Designing an antibody Fv against dynein light chain roadblock

The target, dynein light chain roadblock from Diacronema lutheri (possibly one domain of it): MSTEIEETVKRLTSFKGVKGLFVINQDGIPIRYTFEPELVTHYAALVHQLVNQTRAIVRELDSTDDLVTLRVRSKNHELIIAPEKEYCMCVVHIPDVTHD

The starting Fv: VH: EVQLVQSGAEVKKPGESLKISCKGSGYTSTNYFIGWVRQMPGKGLEWMGFIYLLIGLTNYAPSFQGQVTISADKSISTAYLQWSSLKASDTAMYYCARHDFSDDTSALDSWGQGTLVTVSS VL: DIQMTQSPSSLSASVGDRVTITCRASQSISSWLAWYQQKPGKAPKLLIYAASKLQSGVPSRFSGSGSGTDFTLTISSLQPEDFATYYCQQSDALPFTFGQGTKVEIK

Co-folded model of the target and the binder:
């Protein structure tokens, strides 16, 4: 992972609303993270599985397509997942719009 | 040599939708932010929000939250600003600009030429 | 939101004058401040970043100083091409607010 991406990650974690982030490699192993090690291992395993399954779904629906971004909005926060060739970045944040 | 090229000027009526674009070139990656800046006629600069191109993370200034949508297609290095229903008060110049957070360069260091949006009956 | 207040809102000056524009943040922003120049009908141009660092290609007569809440842009010897509107912007906390601008006019 380039030094440029690492500096961007540092800056992102300093903003309000960004609760944390992690980067996993091709095997689902966390290589950069802001969570406690046990928690990030759990996040990484779940996200890795989700990305693989979602990518397969996208390609089965259209074999010329590929997964670019996956967003999971729950009641209290949002995961933004960006799979790349060599790694996958996941950001956990409080959305700009809150629900009542 | 970094360049941001915006879509052309728009003349619209109230209630119409609009999506304007900002295409980056001269970059080797999508590890940068595109910010949108409004300038109403005769007024100063207003930061509207940004999108981090790599992951699609967005943030809006409070006065623009819910008023516009910022989006991107990182496969073509393009960011978008869109309205579902334009108002006459949306008449302004809209700039996109690159924001790089690496080291001490967290400023808008490259600017598009601007897109003039005119909304009138 | 962090409010950015520029002083003065406008000024008149002659070629060769030393010009000083100030920018005050409503809370500490460390050195996360930039200065921009905008000429009529043109996109803004970055002059100074990180409060005091000169952007590549910007003449050395431009300088920036300050940290915390009080920042200054100085033009040591005003040139004809420097008549423009100048903006500060903080990038310490979202939203990244601009100052209201300072117009520098020919006296």
């Amino acid at each position: 992972m380039s030094t440029e991406i690492e500096e961007t990650v540092k800056r992102l974690t300093s903003f309000k609303g960004v609760k944390g982030l992690f980067v996993i490699n091709q095997d689902g192993i966390p290589i950069r993270y802001t969570f406690e090690p046990e928690l990030v291992t759990h996040y990484a395993a779940l996200v890795h599985q989700l990305v693989n399954q979602t990518r397969a779904i996208v390609r089965e629906l259209d074999s010329t397509d590929d997964l670019v971004t996956l967003r999971v909005r729950s009641k209290n926060h949002e995961l933004i997942i960006a799979p790349e060739k060599e790694y996958c970045m996941c950001v956990v944040h409080i959305p700009d719009v809150t629900h009542d | 040599e970094v360049q941001l090229v915006q879509s052309g000027a728009e003349v619209k009526k109230p209630g119409e939708s609009l999506k304007i674009s900002c295409k980056g070139s001269g970059y080797t990656s999508t590890n940068y932010f595109i910010g949108w800046v409004r300038q109403m006629p005769g007024k100063g600069l207003e930061w509207m929000g940004f999108i981090y191109l790599l992951i699609g993370l967005t943030n809006y200034a409070p006065s623009f939250q819910g008023q516009v949508t910022i989006s991107a297609d990182k496969s073509i290095s393009t960011a978008y600003l869109q309205w579902s229903s334009l108002k006459a008060s949306d008449t302004a110049m809209y700039y996109c600009a690159r924001h790089d957070f690496s080291d001490d360069t967290s400023a808008l260091d490259s600017w598009g030429q601007g897109t003039l949006v005119t909304v009138s009956s | 939101d962090i409010q950015m207040t520029q002083s003065p809102s406008s000024l008149s000056a002659s070629v060769g004058d030393r010009v000083t524009i100030t920018c005050r943040a409503s809370q500490s922003i460390s050195s996360w401040l930039a200065w921009y120049q905008q000429k009529p009908g043109k996109a803004p141009k970055l002059l100074i970043y990180a409060a005091s660092k000169l952007q590549s290609g910007v003449p050395s007569r431009f300088s920036g100083s300050g940290s915390g809440t009080d920042f200054t842009l100085t033009i040591s010897s005003l040139q004809p091409e420097d008549f423009a509107t100048y903006y500060c912007q903080q990038s310490d906390a979202l939203p990244f607010t601009f100052g209201q601008g300072t117009k520098v006019e020919i006296k």

The site spans a target helix bearing Thr8, Arg11 and Leu12, the adjoining Phe15, strands bearing Ile80, Ala82, Met89 and Val91, and a loop bearing Glu84 and Tyr87. Binder residues carry H: (heavy) or L: (light) and are numbered sequentially along each chain; target residues have no prefix. Every structure and outcome here is computed, not measured. Each mutant is made from, and compared with, the best design so far.

1. Problem: Is H:Thr58Ala, in CDR-H2, expected to increase affinity? Solution: Yes, an increase is expected. Threonine grazes Asp96, whereas alanine grazes Phe15. H:Tyr52 gains contact with Met89, H:Asn59 with Phe15 and L:Phe96 with Arg11, while H:Ile55 leaves Ala82 and H:Gly56 loses its backbone hydrogen bond to Arg71. The smaller side chain may let the loop settle differently. The change is kept.

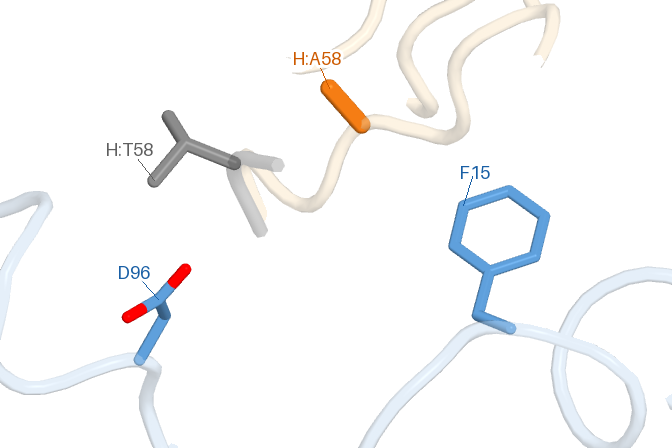
H:Thr58Ala near Phe15 and Asp96, with the old side chain gray, the new one orange and target residues blue. Here and below, any dashes link polar atoms that lie close in one sampled model; the text follows the consensus of the predictions, so the two can differ.

2. Problem: Does H:Phe50Leu/H:Leu57Phe, both in CDR-H2, affect binding? Solution: It seems to: predicted binding weakens. H:Leu50 still meets Phe15, H:Phe57 adds Val18 to leucine's partners Phe15, Ile80 and His93, and H:Ile55 regains Ala82. These contacts do not explain the decline, and neither change can be singled out. Both are dropped.

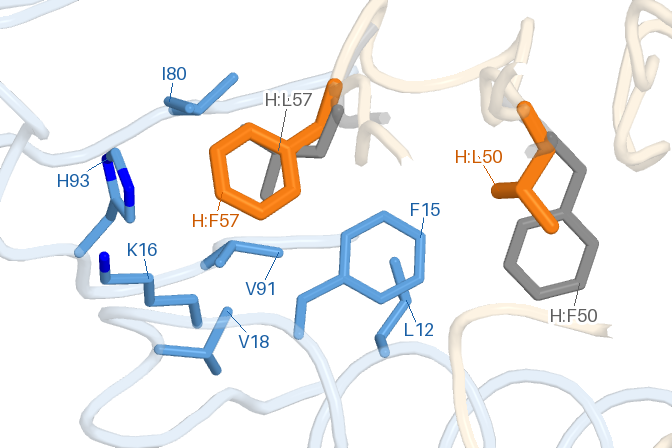
H:Phe50Leu/H:Leu57Phe with Phe15, Val18, Ile80 and His93.

3. Problem: What does H:Ala58Trp do to target engagement? Solution: Engagement is probably weaker. Where alanine brushes Phe15, tryptophan lies against His99, and the H:Tyr52–Met89 and H:Asn59–Phe15 contacts disappear. Bulk here seems to undo part of alanine's gain, so alanine stays.

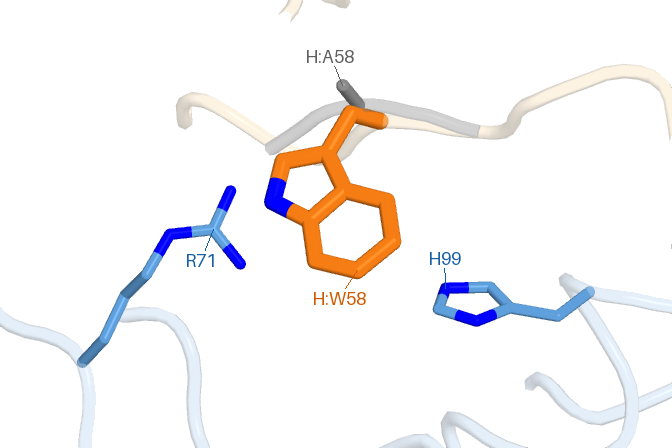
H:Ala58Trp near Arg71 and His99, with the old binder laid onto the new pose.

4. Problem: What is the binding consequence of H:Asn59Leu/H:Ser106Ala, in CDR-H2 and CDR-H3? Solution: Greatly reduced predicted binding. Beforehand, H:Asn59 rests on Phe15 and H:Ser106 lightly touches Arg11. Both changes remove polar groups, but the mutant cannot be placed reliably on the target, so the cause is unclear. Neither is kept.

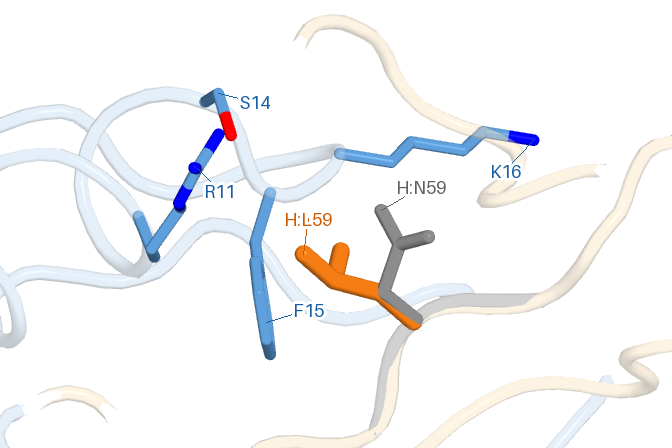
H:Asn59Leu near Arg11 and Phe15, with the mutant laid onto the earlier design's pose.

5. Problem: Any binding penalty from H:Phe50Asn? Solution: Yes, a large predicted penalty. The original ring lies against Phe15, and no dependable binding arrangement emerges without it. A small polar amide is presumably a poor substitute in this aromatic pairing. Phenylalanine stays.

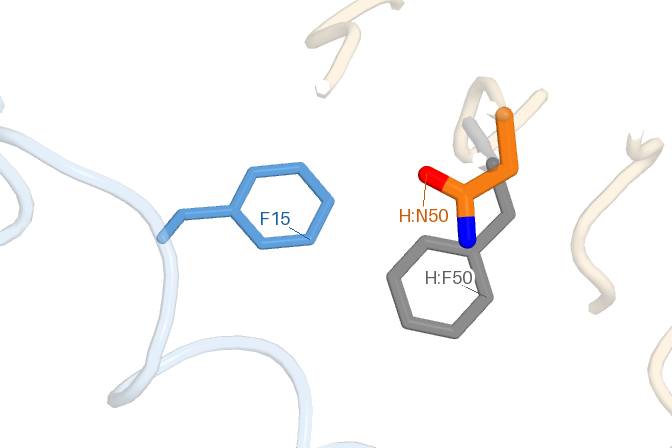
H:Phe50Asn beside Phe15.

6. Problem: Is H:Asn31Phe/H:Leu54Ala, in CDR-H1 and CDR-H2, better, worse or a tie? Solution: Better, by prediction. H:Asn31 only skims Glu4, Thr8 and Tyr87, while H:Leu54 covers Ala82, Glu84, Tyr87 and Met89. Now H:Phe31 takes over Glu84, Tyr87 and Met89, H:Ala54 just reaches Ala82, and the H:Ile55 backbone hydrogen-bonds to Arg71. Alanine may make room for the ring, though this mutant cannot apportion the credit. Both changes are kept.

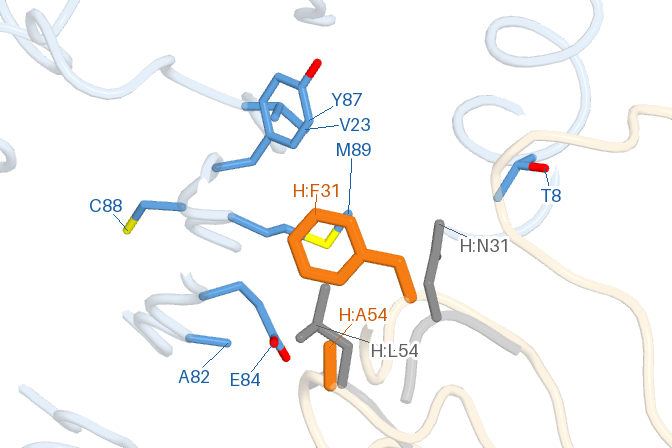
H:Asn31Phe/H:Leu54Ala with Ala82, Glu84, Tyr87 and Met89.

7. Problem: Is H:Tyr52Phe, in CDR-H2, expected to increase affinity? Solution: Yes, an increase is expected. Both rings sit against Thr8, Leu12 and Met89, so the contacts alone give no reason. Plausibly, this largely nonpolar patch prefers not to bury a hydroxyl. The change joins the best design so far.

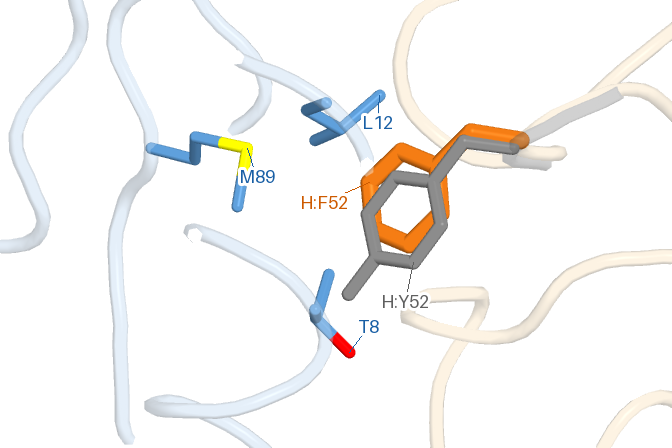
H:Tyr52Phe with Thr8, Leu12 and Met89.

8. Problem: Does H:Phe101Trp, in CDR-H3, affect binding? Solution: It seems to: modelled binding weakens. Phenylalanine leans on Glu7 and Arg11. Tryptophan gives up that packing and bonds to Thr8 through its backbone, while H:Ser106 gains a hydrogen bond to Arg11. The larger ring may force a less favorable arrangement. It is rejected.

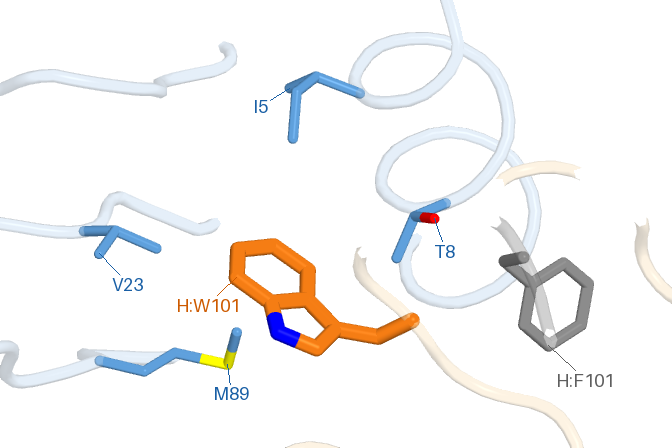
H:Phe101Trp near Ile5, Thr8, Val23 and Met89, with the old binder laid onto the new pose.

9. Problem: What does H:Phe101Val do to target engagement? Solution: Probably little or nothing. Valine trades the packing on Glu7 and Arg11 for glancing contact with Thr3, Glu4, Glu7 and Thr8, which suggests that the ring contributes little. With no gain, phenylalanine remains.

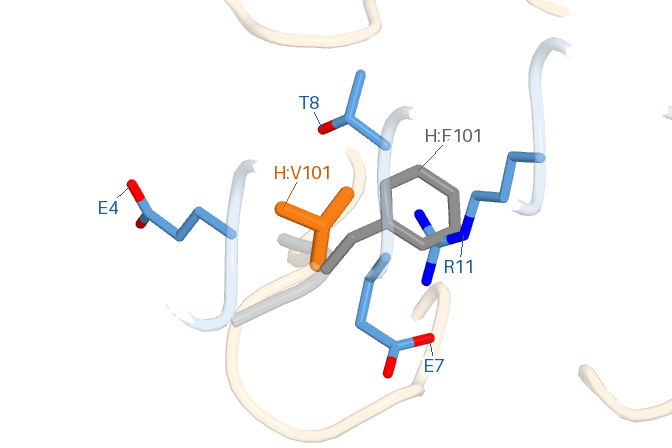
H:Phe101Val with Glu4, Glu7, Thr8 and Arg11.

10. Problem: What is the binding consequence of H:Phe33Tyr, in CDR-H1? Solution: Reduced predicted binding. Tyrosine keeps phenylalanine's contacts with Thr8, Arg11, Leu12 and Phe15 and adds hydrogen bonds to the backbone of Thr8 and Leu12. Those bonds may not repay the cost of stripping water from a hydroxyl and fitting it against the helix. The change is dropped.

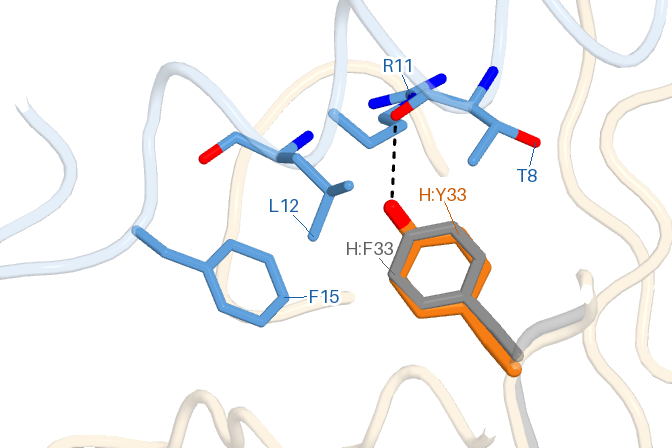
H:Phe33Tyr with Thr8, Arg11, Leu12 and Phe15.

11. Problem: Any binding penalty from H:Phe31Asn? Solution: Yes, a large one is predicted. Asparagine still meets Glu84 and Tyr87, even hydrogen-bonding to the latter, but loses Met89, and the H:Thr30 backbone bond to Glu84 goes too. This reversal isolates the ring's value when H:Ala54 is present, probably as cover for a nonpolar surface. H:Phe31 stays.

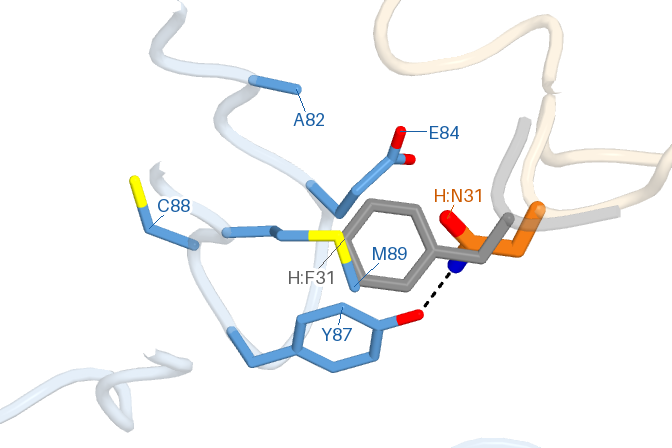
H:Phe31Asn with Glu84, Tyr87 and Met89.

12. Problem: Is H:Asn59Val/H:Phe101Tyr better, worse or a tie? Solution: Far worse, by prediction. The original residues contact Phe15 (H:Asn59) and Glu7 and Arg11 (H:Phe101); the mutant yields no trustworthy complex. As in mutant 4, replacing H:Asn59 accompanies a steep decline, which makes it a suspect, but each mutant carries a second change. The pair is discarded.

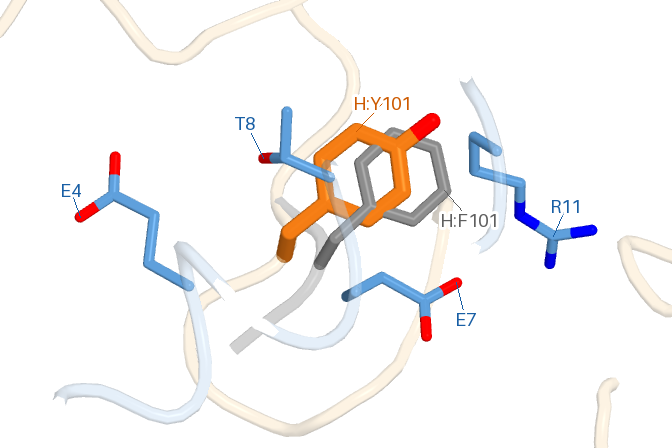
H:Phe101Tyr with Glu4, Glu7, Thr8 and Arg11.

13. Problem: Is H:Phe101Asp expected to increase affinity? Solution: No; essentially no change is expected. Aspartate contacts Glu4 and Glu7 in place of Glu7 and Arg11, bringing its negative charge close to that of Glu7. Tolerance even of this suggests a forgiving edge position, where water may screen the repulsion. Phenylalanine is retained.

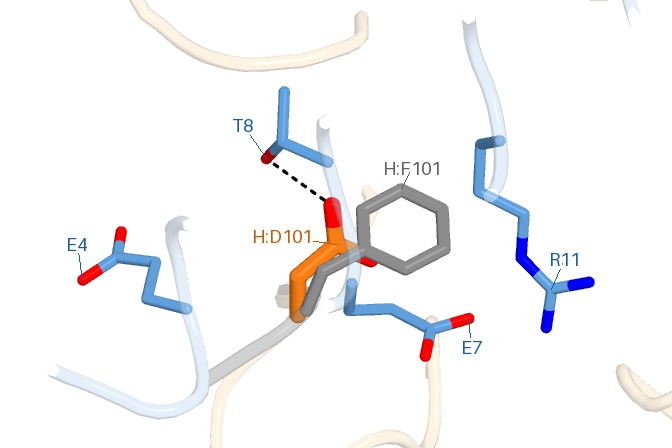
H:Phe101Asp with Glu4, Glu7, Thr8 and Arg11.

14. Problem: Does H:Phe33Arg affect binding? Solution: It seems to: predicted binding weakens sharply. The ring nestles among Thr8, Arg11, Leu12 and Phe15, but with arginine the binder's placement becomes uncertain. A charge probably suits this partly nonpolar spot badly, and Arg11 could repel it. The change is rejected.

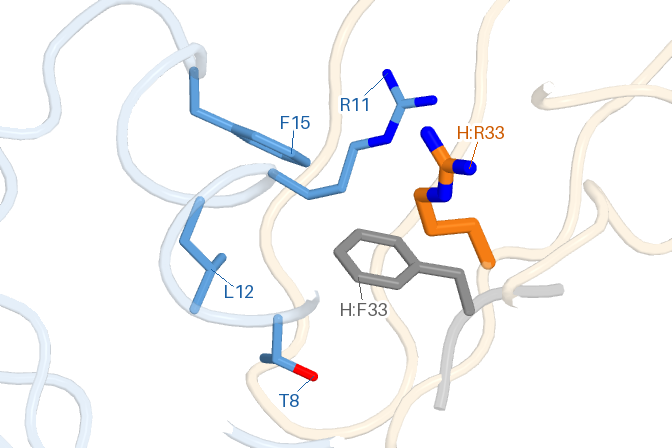
H:Phe33Arg with Thr8, Arg11, Leu12 and Phe15.

15. Problem: What does H:Phe33Glu do to target engagement? Solution: Engagement is probably much weaker. Although glutamate could in principle pair with Arg11, no reliable complex is found. Since both charges fare badly, losing the ring and burying a polar group is a likelier explanation than the sign of the charge. H:Phe33 stays.

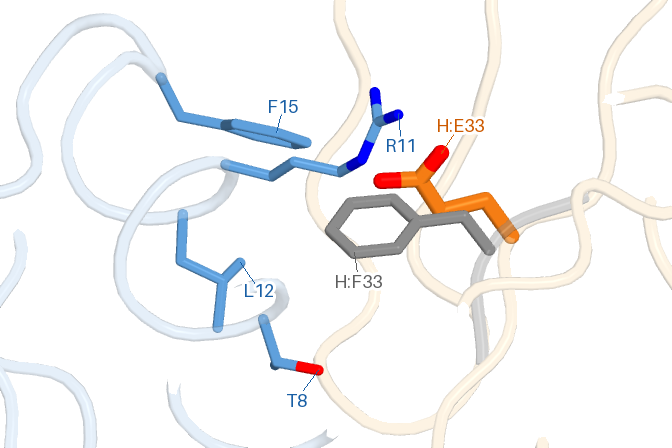
H:Phe33Glu with Thr8, Arg11, Leu12 and Phe15.

16. Problem: What is the binding consequence of H:Phe52Tyr/H:Ala54Leu? Solution: Greatly reduced predicted binding. H:Tyr52 keeps Thr8, Leu12 and Met89, and H:Leu54 presses on Ala82, Glu84 and Met89, where alanine only grazes Thr69, Ala82 and Glu84. H:Phe31 leaves Glu84 for Glu4, H:Thr30 swaps its hydrogen bonds to Glu84 for packing, and H:Ser29 bonds to Glu4. Leucine may crowd CDR-H1, but mutant 7 suggests that the hydroxyl also costs something. Neither change is kept.

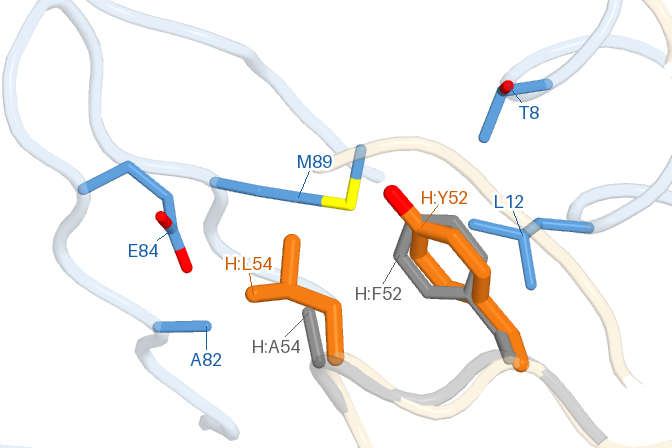
H:Phe52Tyr/H:Ala54Leu with Thr8, Leu12, Ala82, Glu84 and Met89.

The best design overall is mutant 7, carrying H:Asn31Phe/H:Tyr52Phe/H:Leu54Ala/H:Thr58Ala. It is predicted to bind far better than the start, with a confidently modelled interface.

Its sequence: VH: EVQLVQSGAEVKKPGESLKISCKGSGYTSTFYFIGWVRQMPGKGLEWMGFIFLAIGLANYAPSFQGQVTISADKSISTAYLQWSSLKASDTAMYYCARHDFSDDTSALDSWGQGTLVTVSS VL: DIQMTQSPSSLSASVGDRVTITCRASQSISSWLAWYQQKPGKAPKLLIYAASKLQSGVPSRFSGSGSGTDFTLTISSLQPEDFATYYCQQSDALPFTFGQGTKVEIK

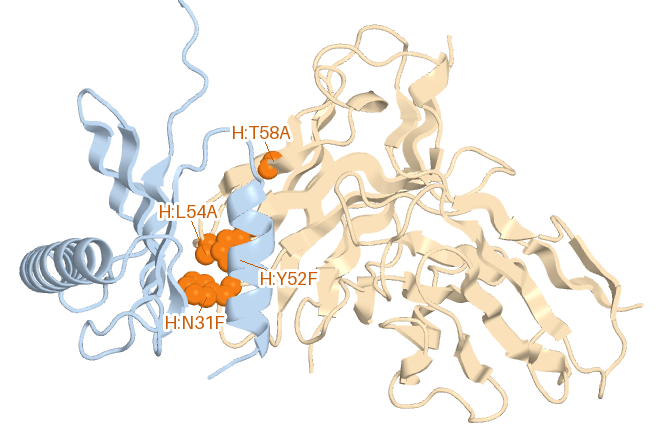
The final complex, with the target pale blue, the binder pale orange and side chains that differ from the start as orange spheres.

The predictions favor an interface carried by phenylalanines: H:Phe31 on Glu84, Tyr87 and Met89; H:Phe33 on Thr8, Arg11, Leu12 and Phe15; H:Phe50 on Phe15; and H:Phe52 on Thr8, Leu12 and Met89. Aliphatic H:Ile55 and H:Leu57 cover the strands, and hydrogen bonds join H:Thr30 to Glu84, H:Ile55 to Arg71 and L:Ser91 to Arg11, though none of these residues is changed alone. Alanine is favored at H:58 and, alongside H:Phe31, at H:54. Keeping H:Asn59 is the cautious choice, while H:101 accepts phenylalanine, valine or aspartate about equally.

The predictions disfavor tryptophan at H:58 or H:101, a ring hydroxyl at H:33 or H:52, either charge at H:33, and asparagine at H:31 or H:50. At the heart of this site, they favor well-fitted nonpolar rings over extra side-chain hydrogen bonds.